A tryptophan on one of the helices of molybdopterin-guanine dinucleotide biosynthesis protein B, from a Thorarchaeota archaeon, is the landmark of this binding site. Two helices, a strand and several loops make up the surface, and the binder is a helical protein of 88 residues. The structures and binding effects described here are a model's predictions, and none has been measured.

Target sequence: MRVFSVSGFSGTGKTTLMEAIVREILSQGYAVITVKSSQHDPKEEEGTDTWKHQLAGAIESIFYGPSNKEKSLKEIVGNSVSDFLIVEGMKTSPIPKFWCIGNSPLGDTIPTQVLAIISWDSGKVENKYGIPILEPENIDQIVSIIIKEAIELDKLNL

Starting binder: SEEEKRKRILRQFEILYIQIKKVLDKLKKGVKATIQDVKDFIEFMKEQYAKVKKEAGGGDPELMEQAKKVAKLIQELEEFVKKLEKEQ

The predicted pose of the binder on its target:
Amino acid sequence: MRVFSVSGFSGTGKTTLMEAIVREILSQGYAVITVKSSQHDPKEEEGTDTWKHQLAGAIESIFYGPSNKEKSLKEIVGNSVSDFLIVEGMKTSPIPKFWCIGNSPLGDTIPTQVLAIISWDSGKVENKYGIPILEPENIDQIVSIIIKEAIELDKLNL
Amino acid sequence: SEEEKRKRILRQFEILYIQIKKVLDKLKKGVKATIQDVKDFIEFMKEQYAKVKKEAGGGDPELMEQAKKVAKLIQELEEFVKKLEKEQ
Repeated sequence: MRVFSVSGFSGTGKTTLMEAIVREILSQGYAVITVKSSQHDPKEEEGTDTWKHQLAGAIESIFYGPSNKEKSLKEIVGNSVSDFLIVEGMKTSPIPKFWCIGNSPLGDTIPTQVLAIISWDSGKVENKYGIPILEPENIDQIVSIIIKEAIELDKLNL
Repeated sequence: SEEEKRKRILRQFEILYIQIKKVLDKLKKGVKATIQDVKDFIEFMKEQYAKVKKEAGGGDPELMEQAKKVAKLIQELEEFVKKLEKEQ
């Protein structure tokens, strides 16, 4: 099972992009599991990000927060037969990732292992890191990067 | 090869079955969703089912059996949504 992350600050469209990624991966005939990483457990919710991932076609969607953070990511997903694990969050991890910036300017720093910046208006973003700058509707290119660059979860100590 | 294609198609039906089954089971346990969100999920599953069924063709009994299992599960989910609409 290979892993990739969709990261960014709150309000940068991560969940919407995550749903589009899950739909496209399924449409290409792959199985996908999602994990939502957060510093806060969900209070109650039917509108949760994990439920949205599951309605987009994820086989399983798992919340990874304070109540289960003592477990590794590998322990949380278990021995699933999924082709891909897509993580929403974990921006400081060594997981290959997208960095979602919404309408914001690109900051002076980005996390490690960022393979593309996802902006709502790529034409307004200075490309100072020499990596692709994509928009959410570039779903074919976005998923192509995931399929090519996702790495085996077993190669990460997470 | 034809056997690799057959295995891939079987796996695609299994994936669809698992996805639909999990959503249906959560809805039956009372996990709330908007009617529109469930309808959108059904439409997406039907689109994927149609693609896989077209690739499967009609000549392989095991592929046809798996297609019938997925189709029945889609129907169960559609009937469940009709009940939810009636209760609103």

The binder's first helix runs from D83 of the target past I59 to W51, where the following binder loop also rests. Its second helix faces the target's R23, L26, S27 and L55. Each mutant is made from the running best, initially the starting design.

The binder with K26G is predicted to underperform the running best. The binder's lysine lies against the target's W51 and Q54 and hydrogen bonds to Q54, whereas glycine only grazes W51. Contacts from the binder's K32, F44 and Q48 also disappear, suggesting that the lysine helps seat the wider interface.

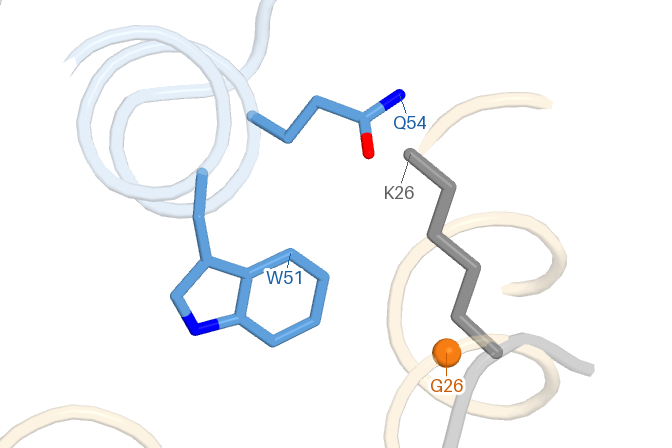
K26G beside the target's W51 and Q54, with the old side chain in gray, the new residue in orange and target residues in blue. Only one of the repeated predictions is pictured each time, with dashes for its possible hydrogen bonds; only those that persist from model to model count as bonds in the text.

In the K51T variant, the computed bond with the target is weaker than in the running best. The binder's K51, on the second helix, just brushes the target's S27. Threonine makes no lasting contact, probably because it is too short, and its branched side chain is also less suited to a helix.

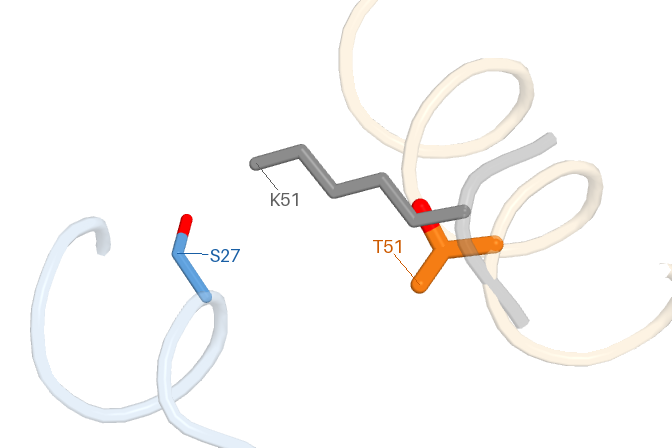
K51T near the target's S27.

Q19R leaves the binder's predicted hold on the target far looser. Q19, in the first helix, fits against the target's L26, G57 and I59 and hydrogen bonds to the G57 backbone. With arginine, the model finds no reliable placement for the binder. A long, charged side chain may not fit so close to the target's main chain.

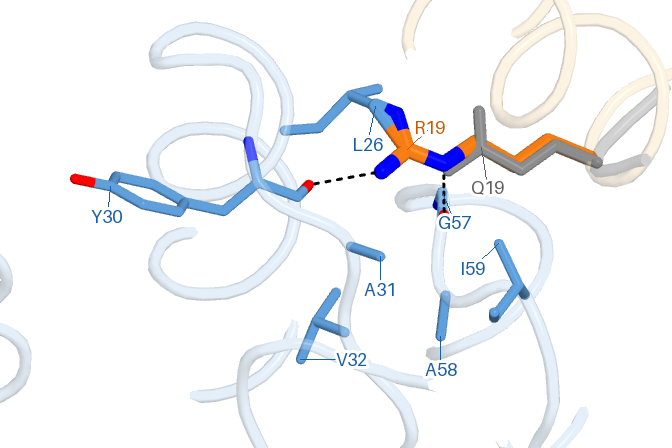
Q19R amid target residues including L26, G57 and I59.

The binder with F44L is expected to match the running best. F44, on the second helix, covers the target's R23, L26 and A56, and leucine keeps the last two. Small gains at the binder's Q48 and K51 accompany losses at its Q19 and K26. An aromatic ring seems dispensable here, and the phenylalanine is retained.

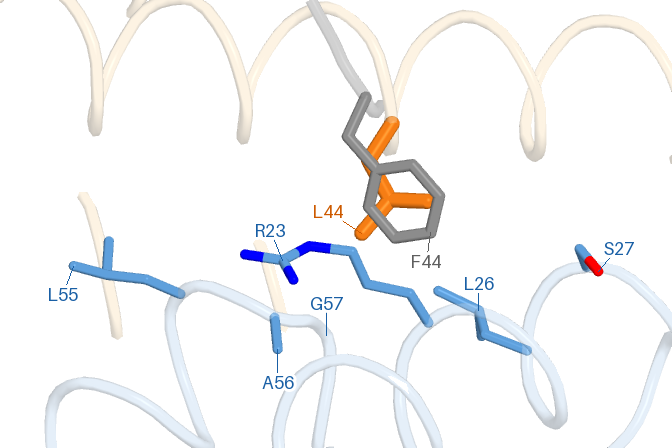
F44L facing the target's R23, L26 and A56.

In the K26Y variant, the modelled association is weaker. Tyrosine still lies against the target's W51 and Q54, but the hydrogen bond to Q54 is gone, along with the same outlying contacts lost with glycine. Bulk alone apparently cannot replace lysine's flexible chain and charged tip.

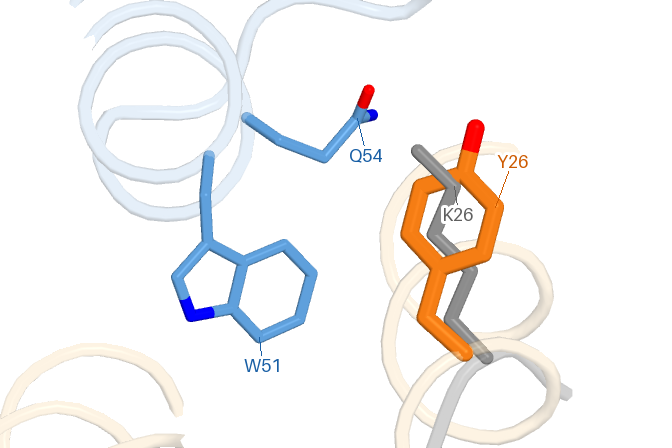
K26Y alongside the target's W51 and Q54.

K51R tightens the predicted hold on the target. Where lysine only brushes the target's S27, arginine rests against it and hydrogen bonds to the backbone of both L26 and S27. The binder's Q48 also gains contact with L26. Arginine's reach and multiple donors plausibly suit the carbonyls exposed at the end of this target helix. The mutation enters the running best.

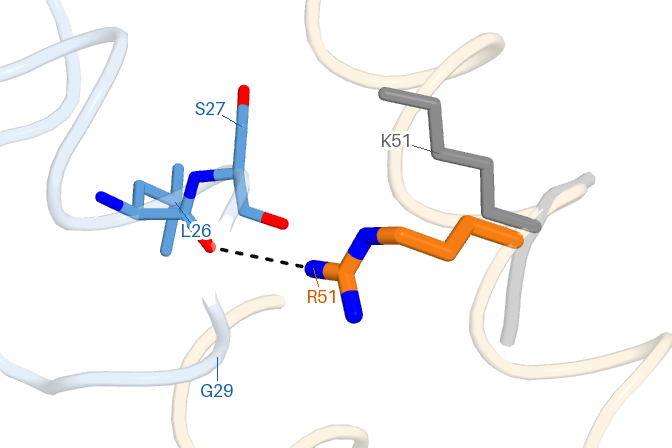
K51R next to the target's L26, S27 and G29.

The binder with V23Y is predicted to underperform the running best by a wide margin. The compact V23 of the first helix sits against the target's L55. Tyrosine yields no trustworthy model of the complex, so its ring is probably too large for the space.

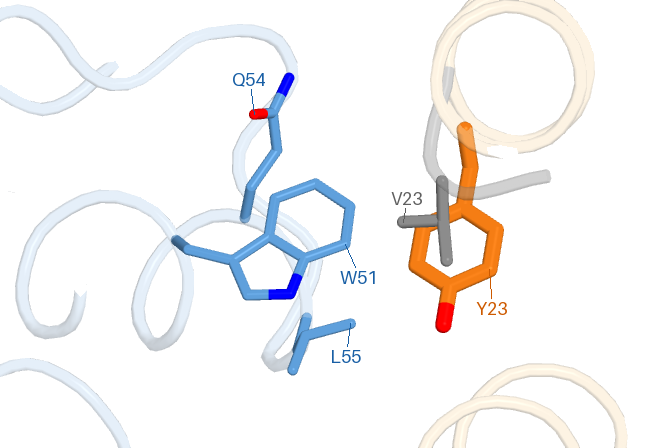
V23Y near the target's W51, Q54 and L55.

In the K22V variant, the bond with the target is expected to be weaker. K22, also in the first helix, forms a salt bridge with the target's E60 and a hydrogen bond to the I59 backbone. Valine can make neither and touches Q54 instead, which appears to be a poor exchange.

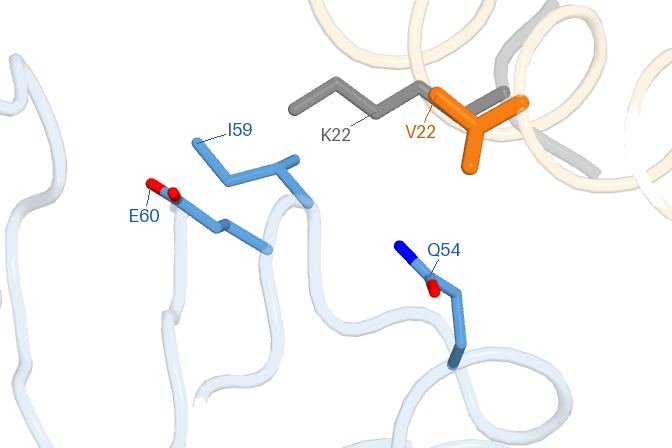
K22V with the target's Q54, I59 and E60.

F44I loosens the computed hold. Isoleucine keeps the target's R23 and A56 but misses L26, and the binder's R11, I15 and Q19 each lose a contact. Since leucine is tolerated and does reach L26, shape seems to matter: branching next to the backbone may point the side chain away from that partner.

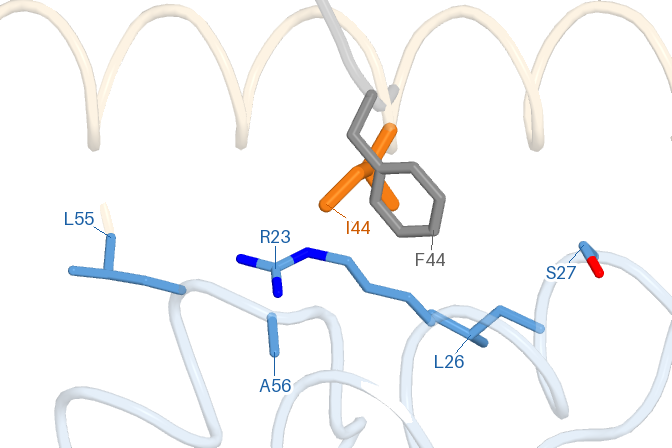
F44I facing the target's R23, L26 and A56.

The binder with R11K matches the running best in predicted affinity. R11, early in the first helix, pairs with the target's D83 and hydrogen bonds to the V81 backbone. Lysine keeps only the salt bridge, suggesting that charge is the main contribution. Arginine stays in place.

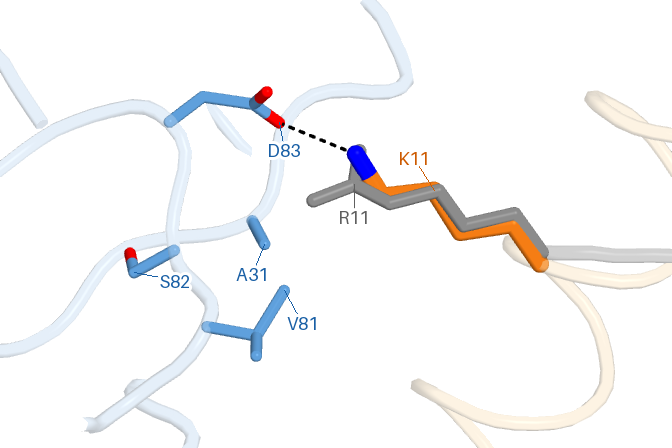
R11K near the target's V81 and D83.

In the D37N variant, binding is computed to be weaker. Aspartate and asparagine at this second-helix position both only skim the target's L55. The mutation removes a negative charge, but the contacts do not explain the decline.

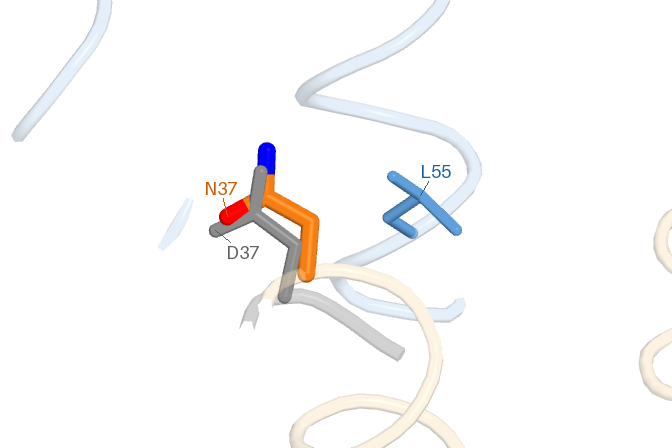
D37N beside the target's L55.

Q48N leaves the predicted hold about as it was. The binder's Q48 lies on the target's L26 and S27 and hydrogen bonds to S27, while the shorter asparagine reaches only L26. That hydrogen bond seems to add little, at least with the binder's R51 also engaging S27. The running best keeps glutamine.

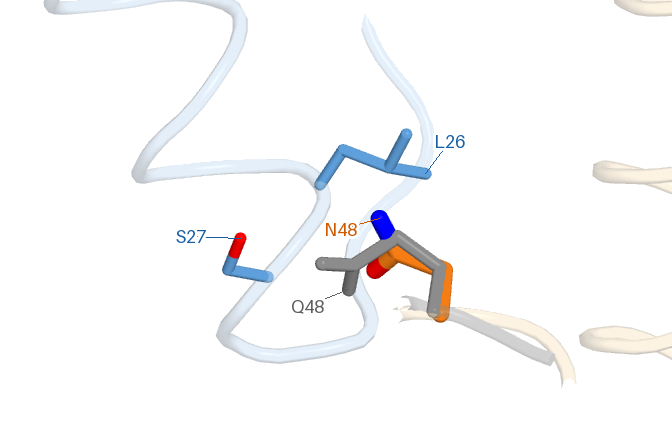
Q48N against the target's L26 and S27.

The binder with L16S is predicted to fall far short of the running best. L16, in the first helix, has only a glancing contact with the target's L26, and serine has no persistent one. The binder's F44 also loses A56, and its R51 no longer rests on S27. So large an effect suggests that the leucine supports the binder's own helix packing, which a small polar residue would disturb.

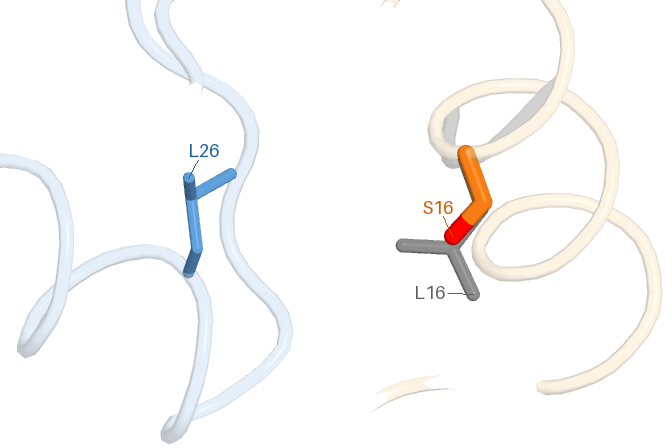
L16S near the target's L26.

In the R11L variant, the modelled bond with the target is weaker. Leucine loses both the target's D83 and the V81 backbone and finds no new partner. Together with the tolerance of lysine, this points to a need for positive charge.

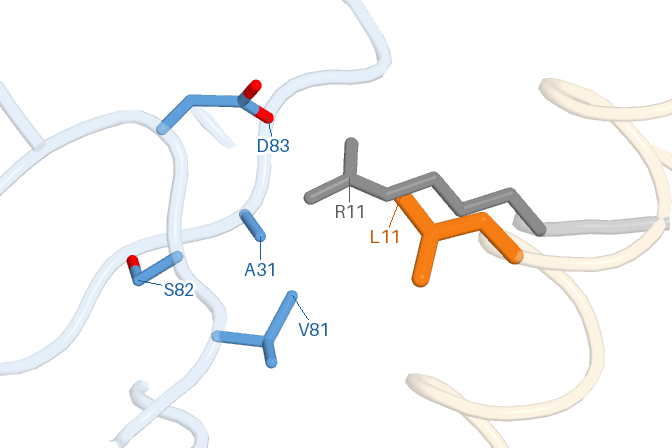
R11L near the target's V81 and D83.

F41S makes the predicted hold much tighter. F41, on the second helix, rests on the target's L55; serine keeps that contact and adds a hydrogen bond to the L55 backbone. The binder's I15 loses I59, and its Q19 loses L26 and the hydrogen bond to G57. The new bond, perhaps with relief of crowding by the ring, appears to outweigh these losses. F41S joins K51R in the running best.

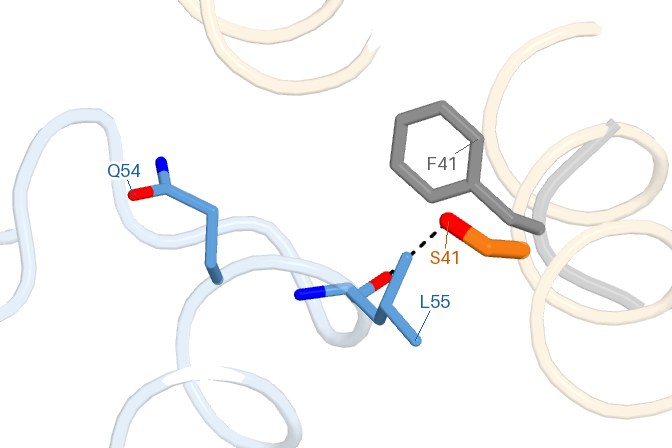
F41S beside the target's Q54 and L55.

The binder with E76D is expected to match the running best. Position 76 lies on the third helix, where neither acid makes sustained contact with the target. Elsewhere the binder's Q19 gains I59 and its R11 loses the V81 hydrogen bond, with little net effect. The mutation is not kept.

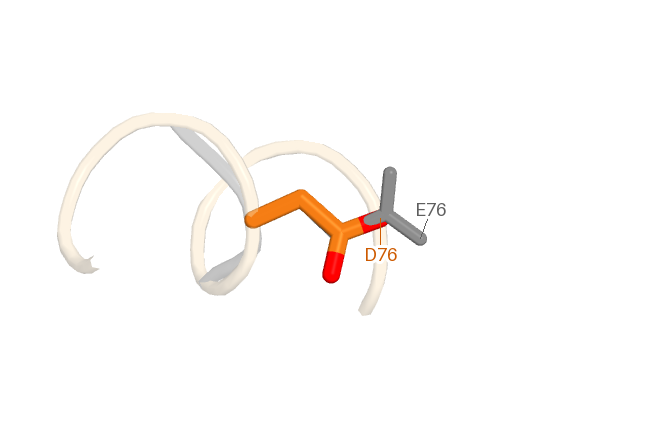
E76D, with no target residue close enough to be drawn.

In the Q19A variant, the predicted bond with the target is stronger. The binder's Q19 by now touches only the target's G57, and alanine does the same, while the binder's K22 and V23 gain contact with Q54. A smaller, helix-favoring residue may let the helix settle closer, consistent with the poor result for arginine. The mutation is carried forward.

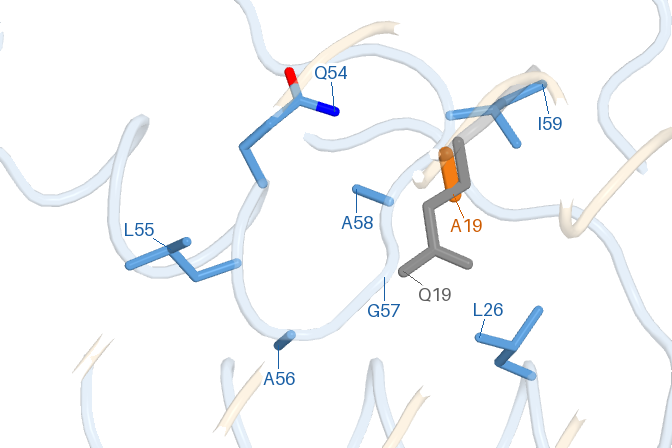
Q19A amid target residues including L26, Q54 and G57.

The best design overall is Q19A/F41S/K51R, predicted to bind far better than the starting design, with a confidently modelled interface.

Final binder: SEEEKRKRILRQFEILYIAIKKVLDKLKKGVKATIQDVKDSIEFMKEQYARVKKEAGGGDPELMEQAKKVAKLIQELEEFVKKLEKEQ

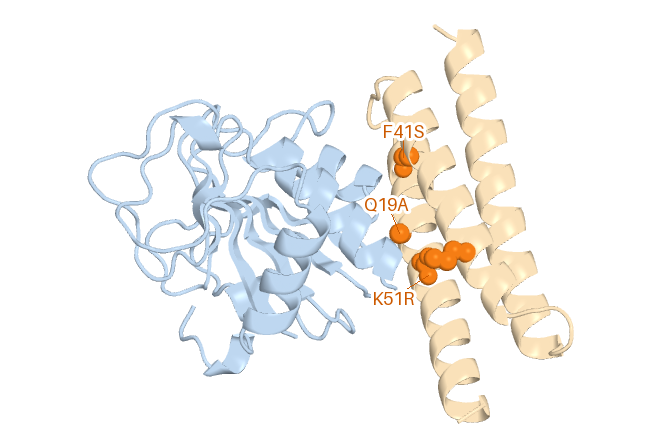
The final complex, with the target in pale blue, the binder in pale orange and the side chains changed by Q19A/F41S/K51R as orange spheres.

For this target, the predictions favor hydrogen bonds to exposed backbone: serine at binder position 41 for the target's L55, and arginine at 51 for its L26 and S27. They favor positive side chains along the first helix, with arginine or lysine at 11 opposite D83, lysine at 22 opposite E60, and lysine at 26, which in the final model lies on W51 and pairs with E45. Between these polar anchors they favor closely fitting nonpolar residues: leucine at 16 and phenylalanine or leucine at 44 around the target's L26, valine at 23 against L55, and alanine at 19 against G57, the last tested only with serine at 41. They disfavor bulky replacements at 19 and 23, a small polar residue at 16, isoleucine at 44, threonine at 51, and loss of the charges at 11, 22, 26 and, for reasons that remain unclear, 37.